# Mutating a nanobody against an excisionase-family DNA binding domain

The target is an excisionase-family DNA binding domain from Burkholderiales: MNTATDSVMTVKEVADYLRVNQRTVYRLAVDRKLPGFKVGTTWRFKRADIDRWIDAQAASSLPEPGAGIS

The starting nanobody, numbered sequentially rather than by an antibody scheme: DVQLVESGGGVVQPGGSLRLSCVASGYISNFNYMGWYRQAPGKEREKVAHILASGTTKYADSAKGRFTISRDESKNTVYLQMNSLRPEDTAAYYCRAGDFEDLASYWGQGTLVTVSS

Backbone model:
Amino acid sequence: MNTATDSVMTVKEVADYLRVNQRTVYRLAVDRKLPGFKVGTTWRFKRADIDRWIDAQAASSLPEPGAGIS
Amino acid sequence: DVQLVESGGGVVQPGGSLRLSCVASGYISNFNYMGWYRQAPGKEREKVAHILASGTTKYADSAKGRFTISRDESKNTVYLQMNSLRPEDTAAYYCRAGDFEDLASYWGQGTLVTVSS
């Protein structure tokens, strides 16, 4: 018995979830910048992989803290 | 030239509350992702919470039940309501905003939160 986090999403569903254009989802998947897999000729995405990708965006570009914290 | 400005930090007693605010300015964008991170002295920066443009939220285990992230209607301001504060919540808190279209992200300068007994 799996929750929504185990669900498989289409390009459209990912685009709606991330609030980006479907073309962007497709482009990121083809460029291997968004975790996805093909079933035949169509792209599919695991919800858990997308959520993990969102988390990883934060870790991949941490600048040094700015000066003058107030 | 996007700028993120945090406010609302301060010194509070354990059990107290603070509300942090972060306003994004400059380049007009409806960020797909906004979030709060924190870094305690001698520790690595960690995510506290994020909110997506869809309204979906996610919290670190340490924040669940105590902190609430929200976003105003304009989508350029994000808040972190922190209740039941503990000494281990003492850290610099940083706002982050991201754009999934071009994978750009931005950080604020930080606001200090000190919870002292």

All structures and binding effects described here are computed, not measured.

## L103P+S105G

With L103P+S105G, the complex is likely looser than with the starting design, our first reference. In the binder's CDR3, L103 rests against target L28, K33 and W53, while S105 only grazes target S61. The variant has no reliable predicted pose. Proline could both shorten the hydrophobic reach and bend the loop, but this pair alone cannot assign blame.

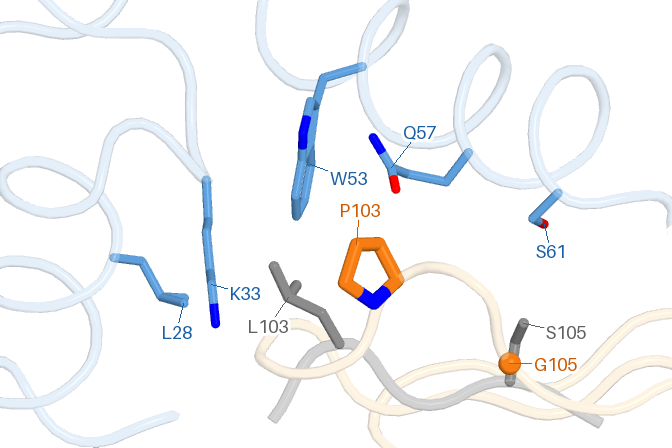
L103P+S105G near target L28, K33, W53 and S61, with old side chains in gray, new ones in orange and target residues in blue. In every panel, a dashed line is a polar contact in that particular model; a bond that most other predictions lack is treated as absent in the text.

## S105G

Predicted affinity after S105G alone is essentially unchanged, so the starting design remains the reference. Losing the faint touch on target S61 seems to cost nothing, which points to L103P as the problem in the previous variant.

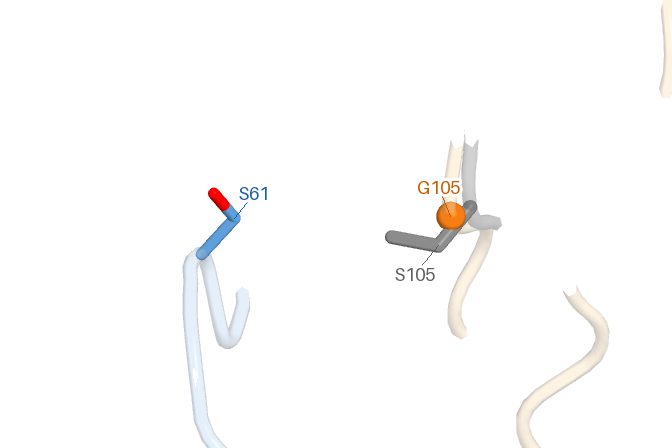
S105G beside target S61.

## G98L

G98L is predicted to improve binding. The CDR3 glycine makes no consistent contact, whereas leucine lies against Q57 on a target helix, plausibly filling unused space. Other contacts shift too: binder N32 trades a backbone hydrogen bond with target R19 for one with Y17, and the framework gains contacts with target L62 and P63. This variant becomes the reference.

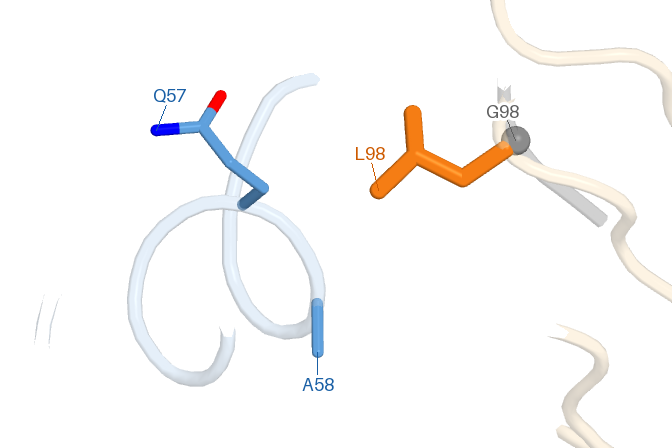
G98L with target Q57 and A58.

## N30T+N32Y+S54P

The N30T+N32Y+S54P substitutions enhance predicted affinity. In CDR1, T30 brushes target R19, and Y32 replaces a backbone hydrogen bond with packing against target W53 and I54, a hydrophobic surface suited to an aromatic ring. In CDR2, P54 meets target Y17, where serine had no lasting contact. Binder F100 also gains contact with target V20 and T24. The credit cannot be divided from this variant, and all three mutations enter the reference.

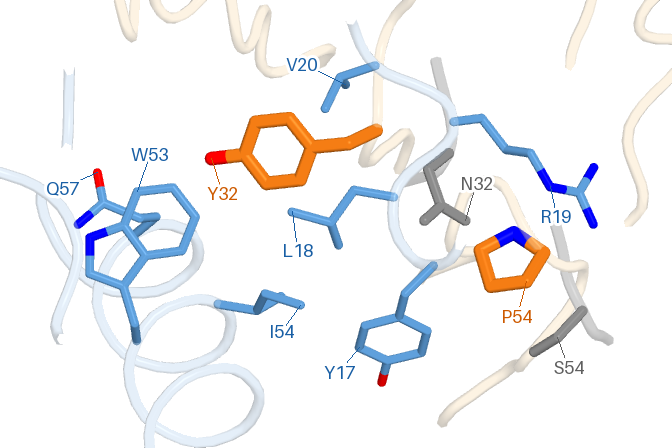
N32Y and S54P among target Y17, L18, R19, W53 and I54.

## P54L+S105A

Relative to the reference, P54L+S105A seems to leave predicted complex formation unaffected. Binder L54 keeps proline's contact with target Y17 and adds R19, while position 105 stays clear of the target. Proline's rigid ring is apparently not essential here. The reference is kept.

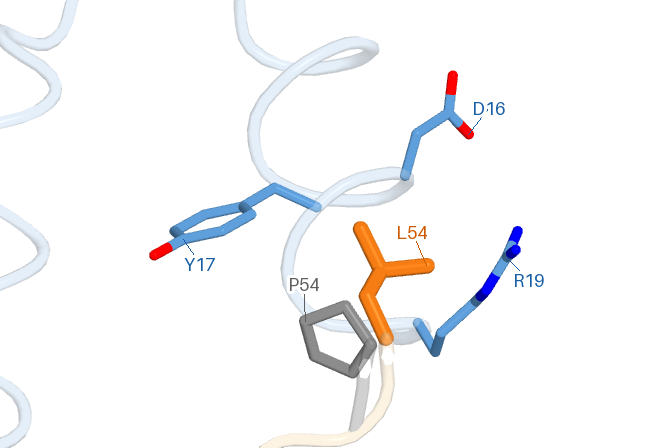
P54L near target D16, Y17 and R19.

## L103Y

For the L103Y variant, predicted binding is weaker than that of the reference. Tyrosine still reaches target L28 and K33 but loses W53. A flat ring with a polar tip probably fits this spot less well than a branched aliphatic side chain, so leucine stays.

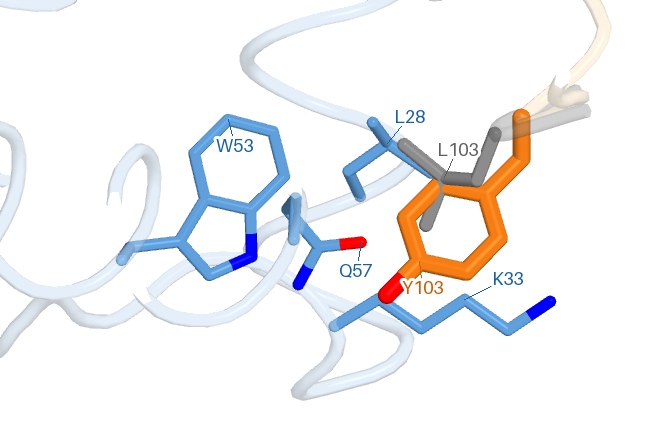
L103Y with target L28, K33 and W53.

## P54G+F100W

The complex bearing P54G+F100W is likely far looser than the reference complex, and no dependable pose emerges. In the reference, F100 of CDR3 sits in a largely hydrophobic pocket lined by target L18, V20, T24, V25, L28, L34 and W53. Tryptophan may be too bulky for it, while glycine removes the side chain that met target Y17. Either could contribute, and neither is kept.

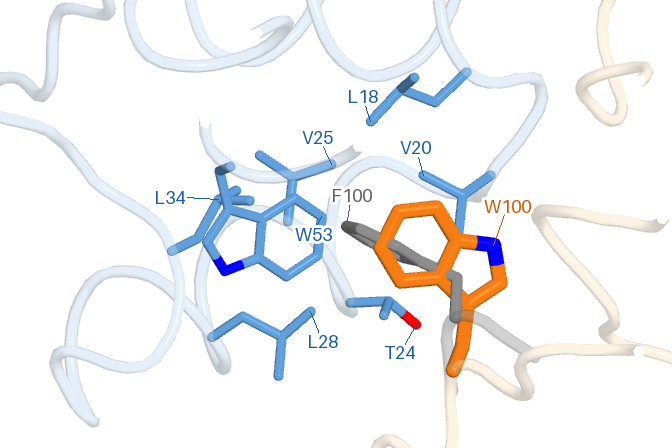
F100W among target L18, V20, T24, V25, L28, L34 and W53.

## Y32S

Computed affinity after Y32S is reduced. Serine hydrogen-bonds to the backbone of target L18 but gives up the packing on W53 and I54. Binder F100 also shifts, leaving target V20, T24 and V25 for I54 and Q57. This suggests that Y32 both covers hydrophobic surface and helps seat F100, and it remains in the reference.

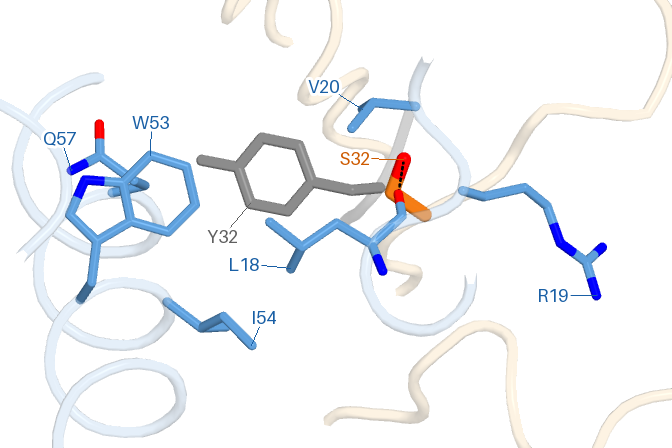
Y32S near target L18, W53 and I54.

## E101G

E101G weakens predicted binding. This CDR3 glutamate hydrogen-bonds to target T24 and forms a salt bridge with R27, both on a helix bordering the F100 pocket. Glycine retains only the backbone hydrogen bond to R27, so the carboxylate's interactions appear to matter. The mutation is dropped.

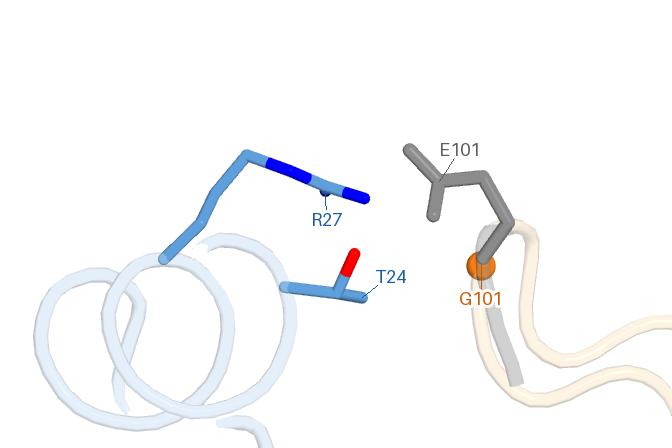
E101G with target T24 and R27.

## T30G+Y32N

The T30G+Y32N substitutions lower predicted affinity and are not adopted. Binder G30 makes a backbone hydrogen bond to target R19, and N32 bonds to the backbone of L18 and R19. However, the tyrosine's packing on target W53 and I54 disappears, and binder F100 again leaves V20 and T24. As with Y32S, polar contacts seem a poor exchange for the ring, although T30G may also play a part.

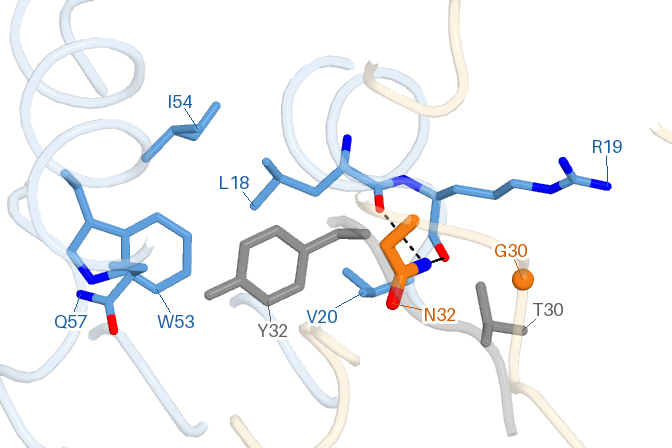
Y32N and T30G near target L18, R19, W53 and I54.

## Y33F+R96H

Y33F+R96H is expected to leave complex formation about where it is in the reference. In CDR1, F33 keeps the tyrosine's contact with target A58 and adds I54. In CDR3, H96 still lies against A58, but replaces arginine's hydrogen bonds to the backbone of target Q57 and A58 with one to S61. Both changes may be mild, or they may cancel. The reference stands.

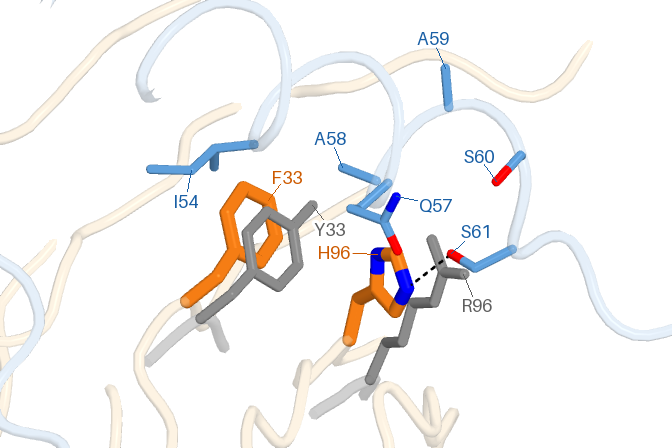
R96H and Y33F near target I54, Q57, A58 and S61.

## Y32N+Y33F

The Y32N+Y33F variant is predicted to bind more weakly than the reference and is set aside. Binder F33 preserves the contact with target A58, but N32 merely skims L18, R19 and V20, and binder F100 loses V20, T24 and V25. The resemblance to the other replacements of Y32 makes the missing ring the likelier cause.

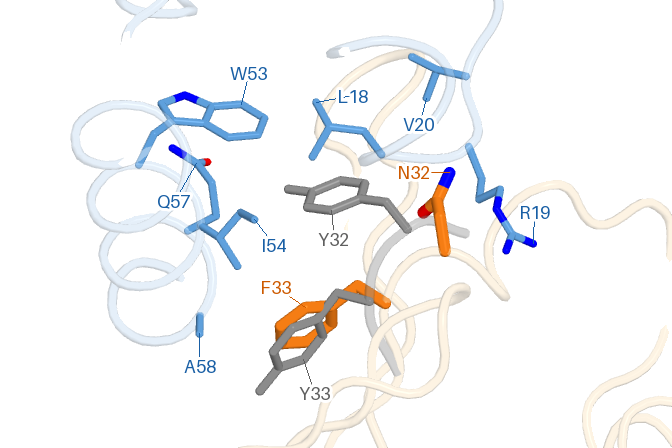
Y32N+Y33F near target L18, R19, V20, W53, I54 and A58.

## L98W+F100W

With L98W+F100W, the complex is likely much looser than with the reference. Binder W98 still contacts target Q57. W100 touches target L18, W53 and Q57 but misses V20, T24, V25, L28 and L34, and binder E101 loses its salt bridge with R27. The larger ring at 100 seems unable to settle into the pocket, though crowding from W98 cannot be excluded. Neither is carried forward.

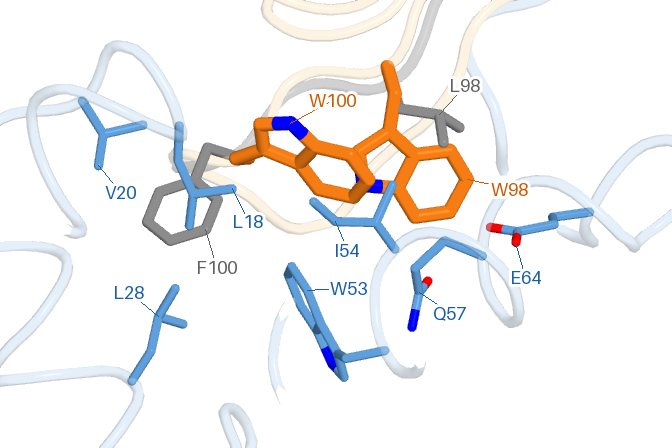
F100W and L98W among target L18, V20, L28, W53 and Q57.

## A53E+E101T

Predicted affinity after A53E+E101T is sharply reduced. In CDR2, E53 turns alanine's packing on target R19 into a salt bridge. Meanwhile T101 loses the hydrogen bond to target T24 and the salt bridge with R27, and binder L103 comes away from L28 and K33. The new charge pair evidently does not compensate for a disturbed CDR3, and its own effect is unknown. The reference is unchanged.

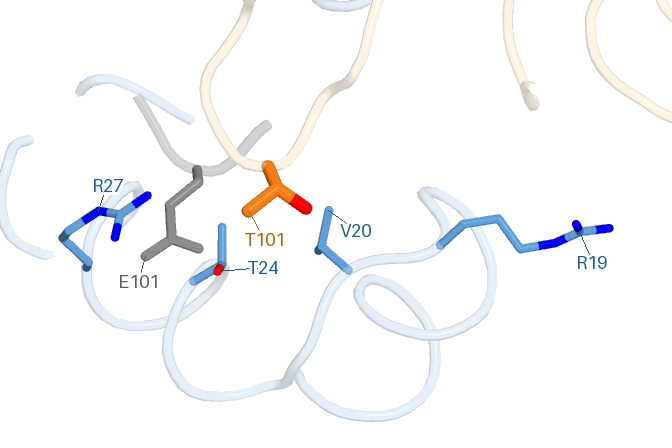
E101T near target T24 and R27.

## S29G+S105G

S29G+S105G is predicted to strengthen binding and becomes the reference. Neither position, in CDR1 and CDR3 respectively, holds a consistent target contact before or after, so direct contacts do not explain the gain. Elsewhere, binder K47 forms a salt bridge with target D55, binder L52 meets Y17, and binder P54 moves from Y17 to L18. Glycine may let the loops settle differently. S105G was neutral alone, but in an earlier background, so S29G cannot simply take the credit.

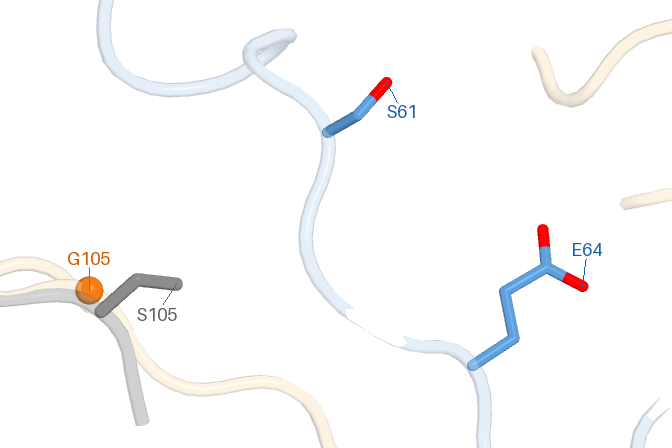
S105G near target S61 and E64.

## L98K+L103T

The L98K+L103T substitutions greatly reduce predicted affinity, leaving no trustworthy pose. In the reference, binder L98 lies against target Q57 and A58, and binder L103 against L28, K33 and W53. One leucine becomes charged and the other smaller and more polar, so either change could spoil the packing. Both leucines stay.

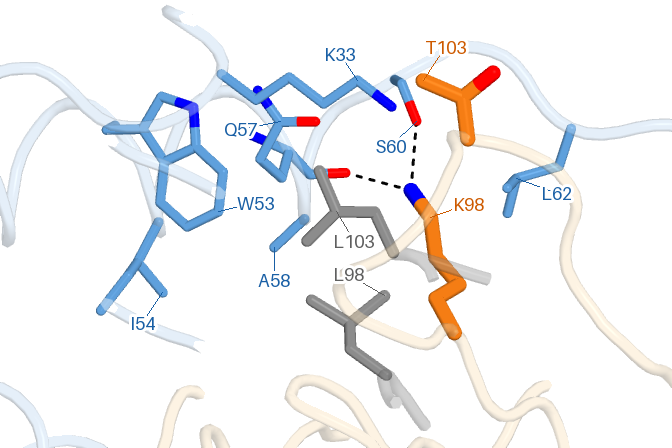
L98K+L103T near target K33, W53, Q57 and A58.

## F100M+E101G

Relative to the reference, F100M+E101G seems to strongly disfavor the predicted complex and is discarded. Binder M100 reaches target L18, V20, T24 and W53 but not V25, L28 or L34, and G101 has no stable contact at all. E101G was already unfavorable alone. The larger loss here suggests that flexible methionine also fills the pocket less well than phenylalanine.

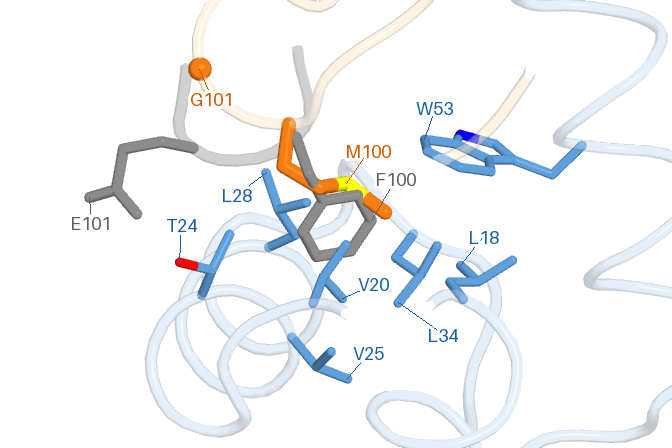
F100M+E101G by target L18, V20, T24, V25, L28, L34 and W53.

## F100T

For the F100T variant, computed binding is far weaker than that of the reference, with no credible pose. Short, polar threonine would leave much of the pocket between target L18, L28 and W53 empty. This single mutation supports F100 as an anchor of the interface, and phenylalanine is retained.

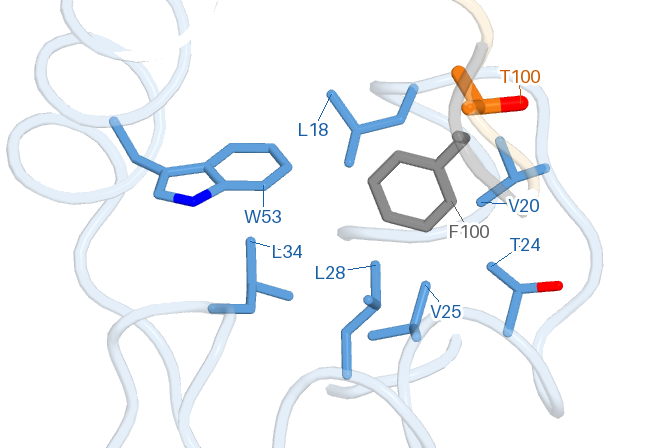
F100T with target L18, V20, T24, V25, L28, L34 and W53.

## L98K

The complex bearing L98K is likely far looser than the reference complex, and its pose is again uncertain. Losing leucine's contact with target Q57 and A58 is probably not the whole reason, since the starting design holds a pose with glycine here. More likely, lysine brings a charge into a sheltered spot with no partner for it. L98K alone could thus account for the L98K+L103T result, and it is not kept.

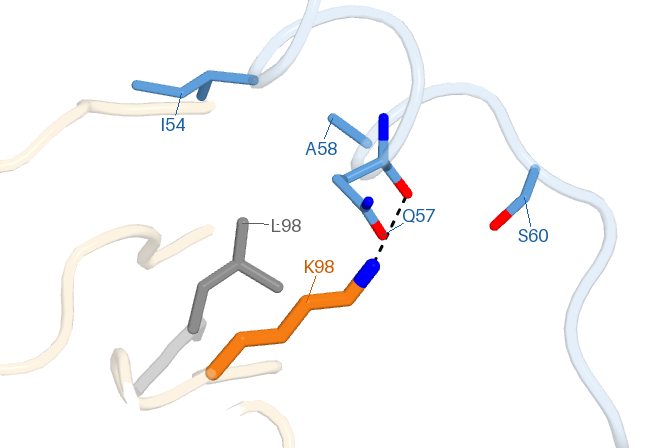
L98K near target I54, Q57, A58 and S60.

## The resulting design

The best design overall is the S29G+S105G variant, which carries S29G+N30T+N32Y+S54P+G98L+S105G relative to the start. It is predicted to bind far better than the starting nanobody, with a confidently modelled interface.

Its sequence is: DVQLVESGGGVVQPGGSLRLSCVASGYIGTFYYMGWYRQAPGKEREKVAHILAPGTTKYADSAKGRFTISRDESKNTVYLQMNSLRPEDTAAYYCRALDFEDLAGYWGQGTLVTVSS

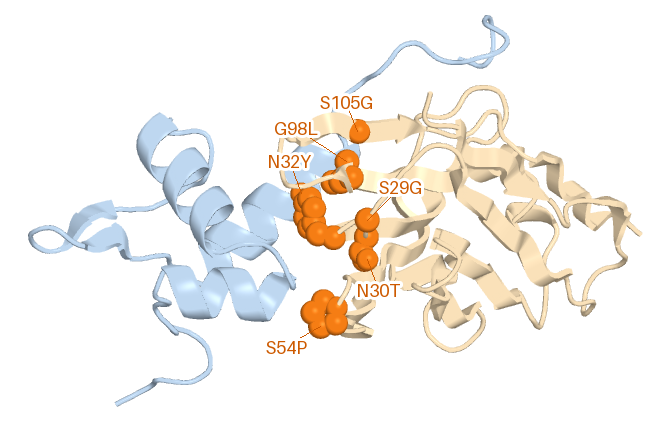
The final complex, with the target in pale blue, the binder in pale orange and the side chains that differ from the start as orange spheres.

## What this target wants from a binder

Above all, the predictions favor phenylalanine at binder position 100, filling the hydrophobic pocket around target L18, V20, V25, L28, L34 and W53. Around it they favor leucine at 98 against target Q57 and A58, leucine at 103 against L28, K33 and W53, and tyrosine at 32 over L18, W53 and I54.

At the pocket's edge, they favor glutamate at binder position 101, paired with target T24 and R27. The final model also has salt bridges from binder K47 and K58 to target D55 and from binder E73 to R19, though no mutation tests them. Binder positions 33, 54, 96 and 105 look more tolerant, and glycines at 29 and 105 are favored together for reasons that remain unclear.

The predictions argue against lysine at binder position 98, small polar residues at 32, tyrosine or proline at 103, threonine at 100, and removing the carboxylate at 101. Tryptophan and methionine at 100 also fare poorly, though only alongside other mutations. In these models, a new hydrogen bond or salt bridge does not make up for disrupted hydrophobic packing.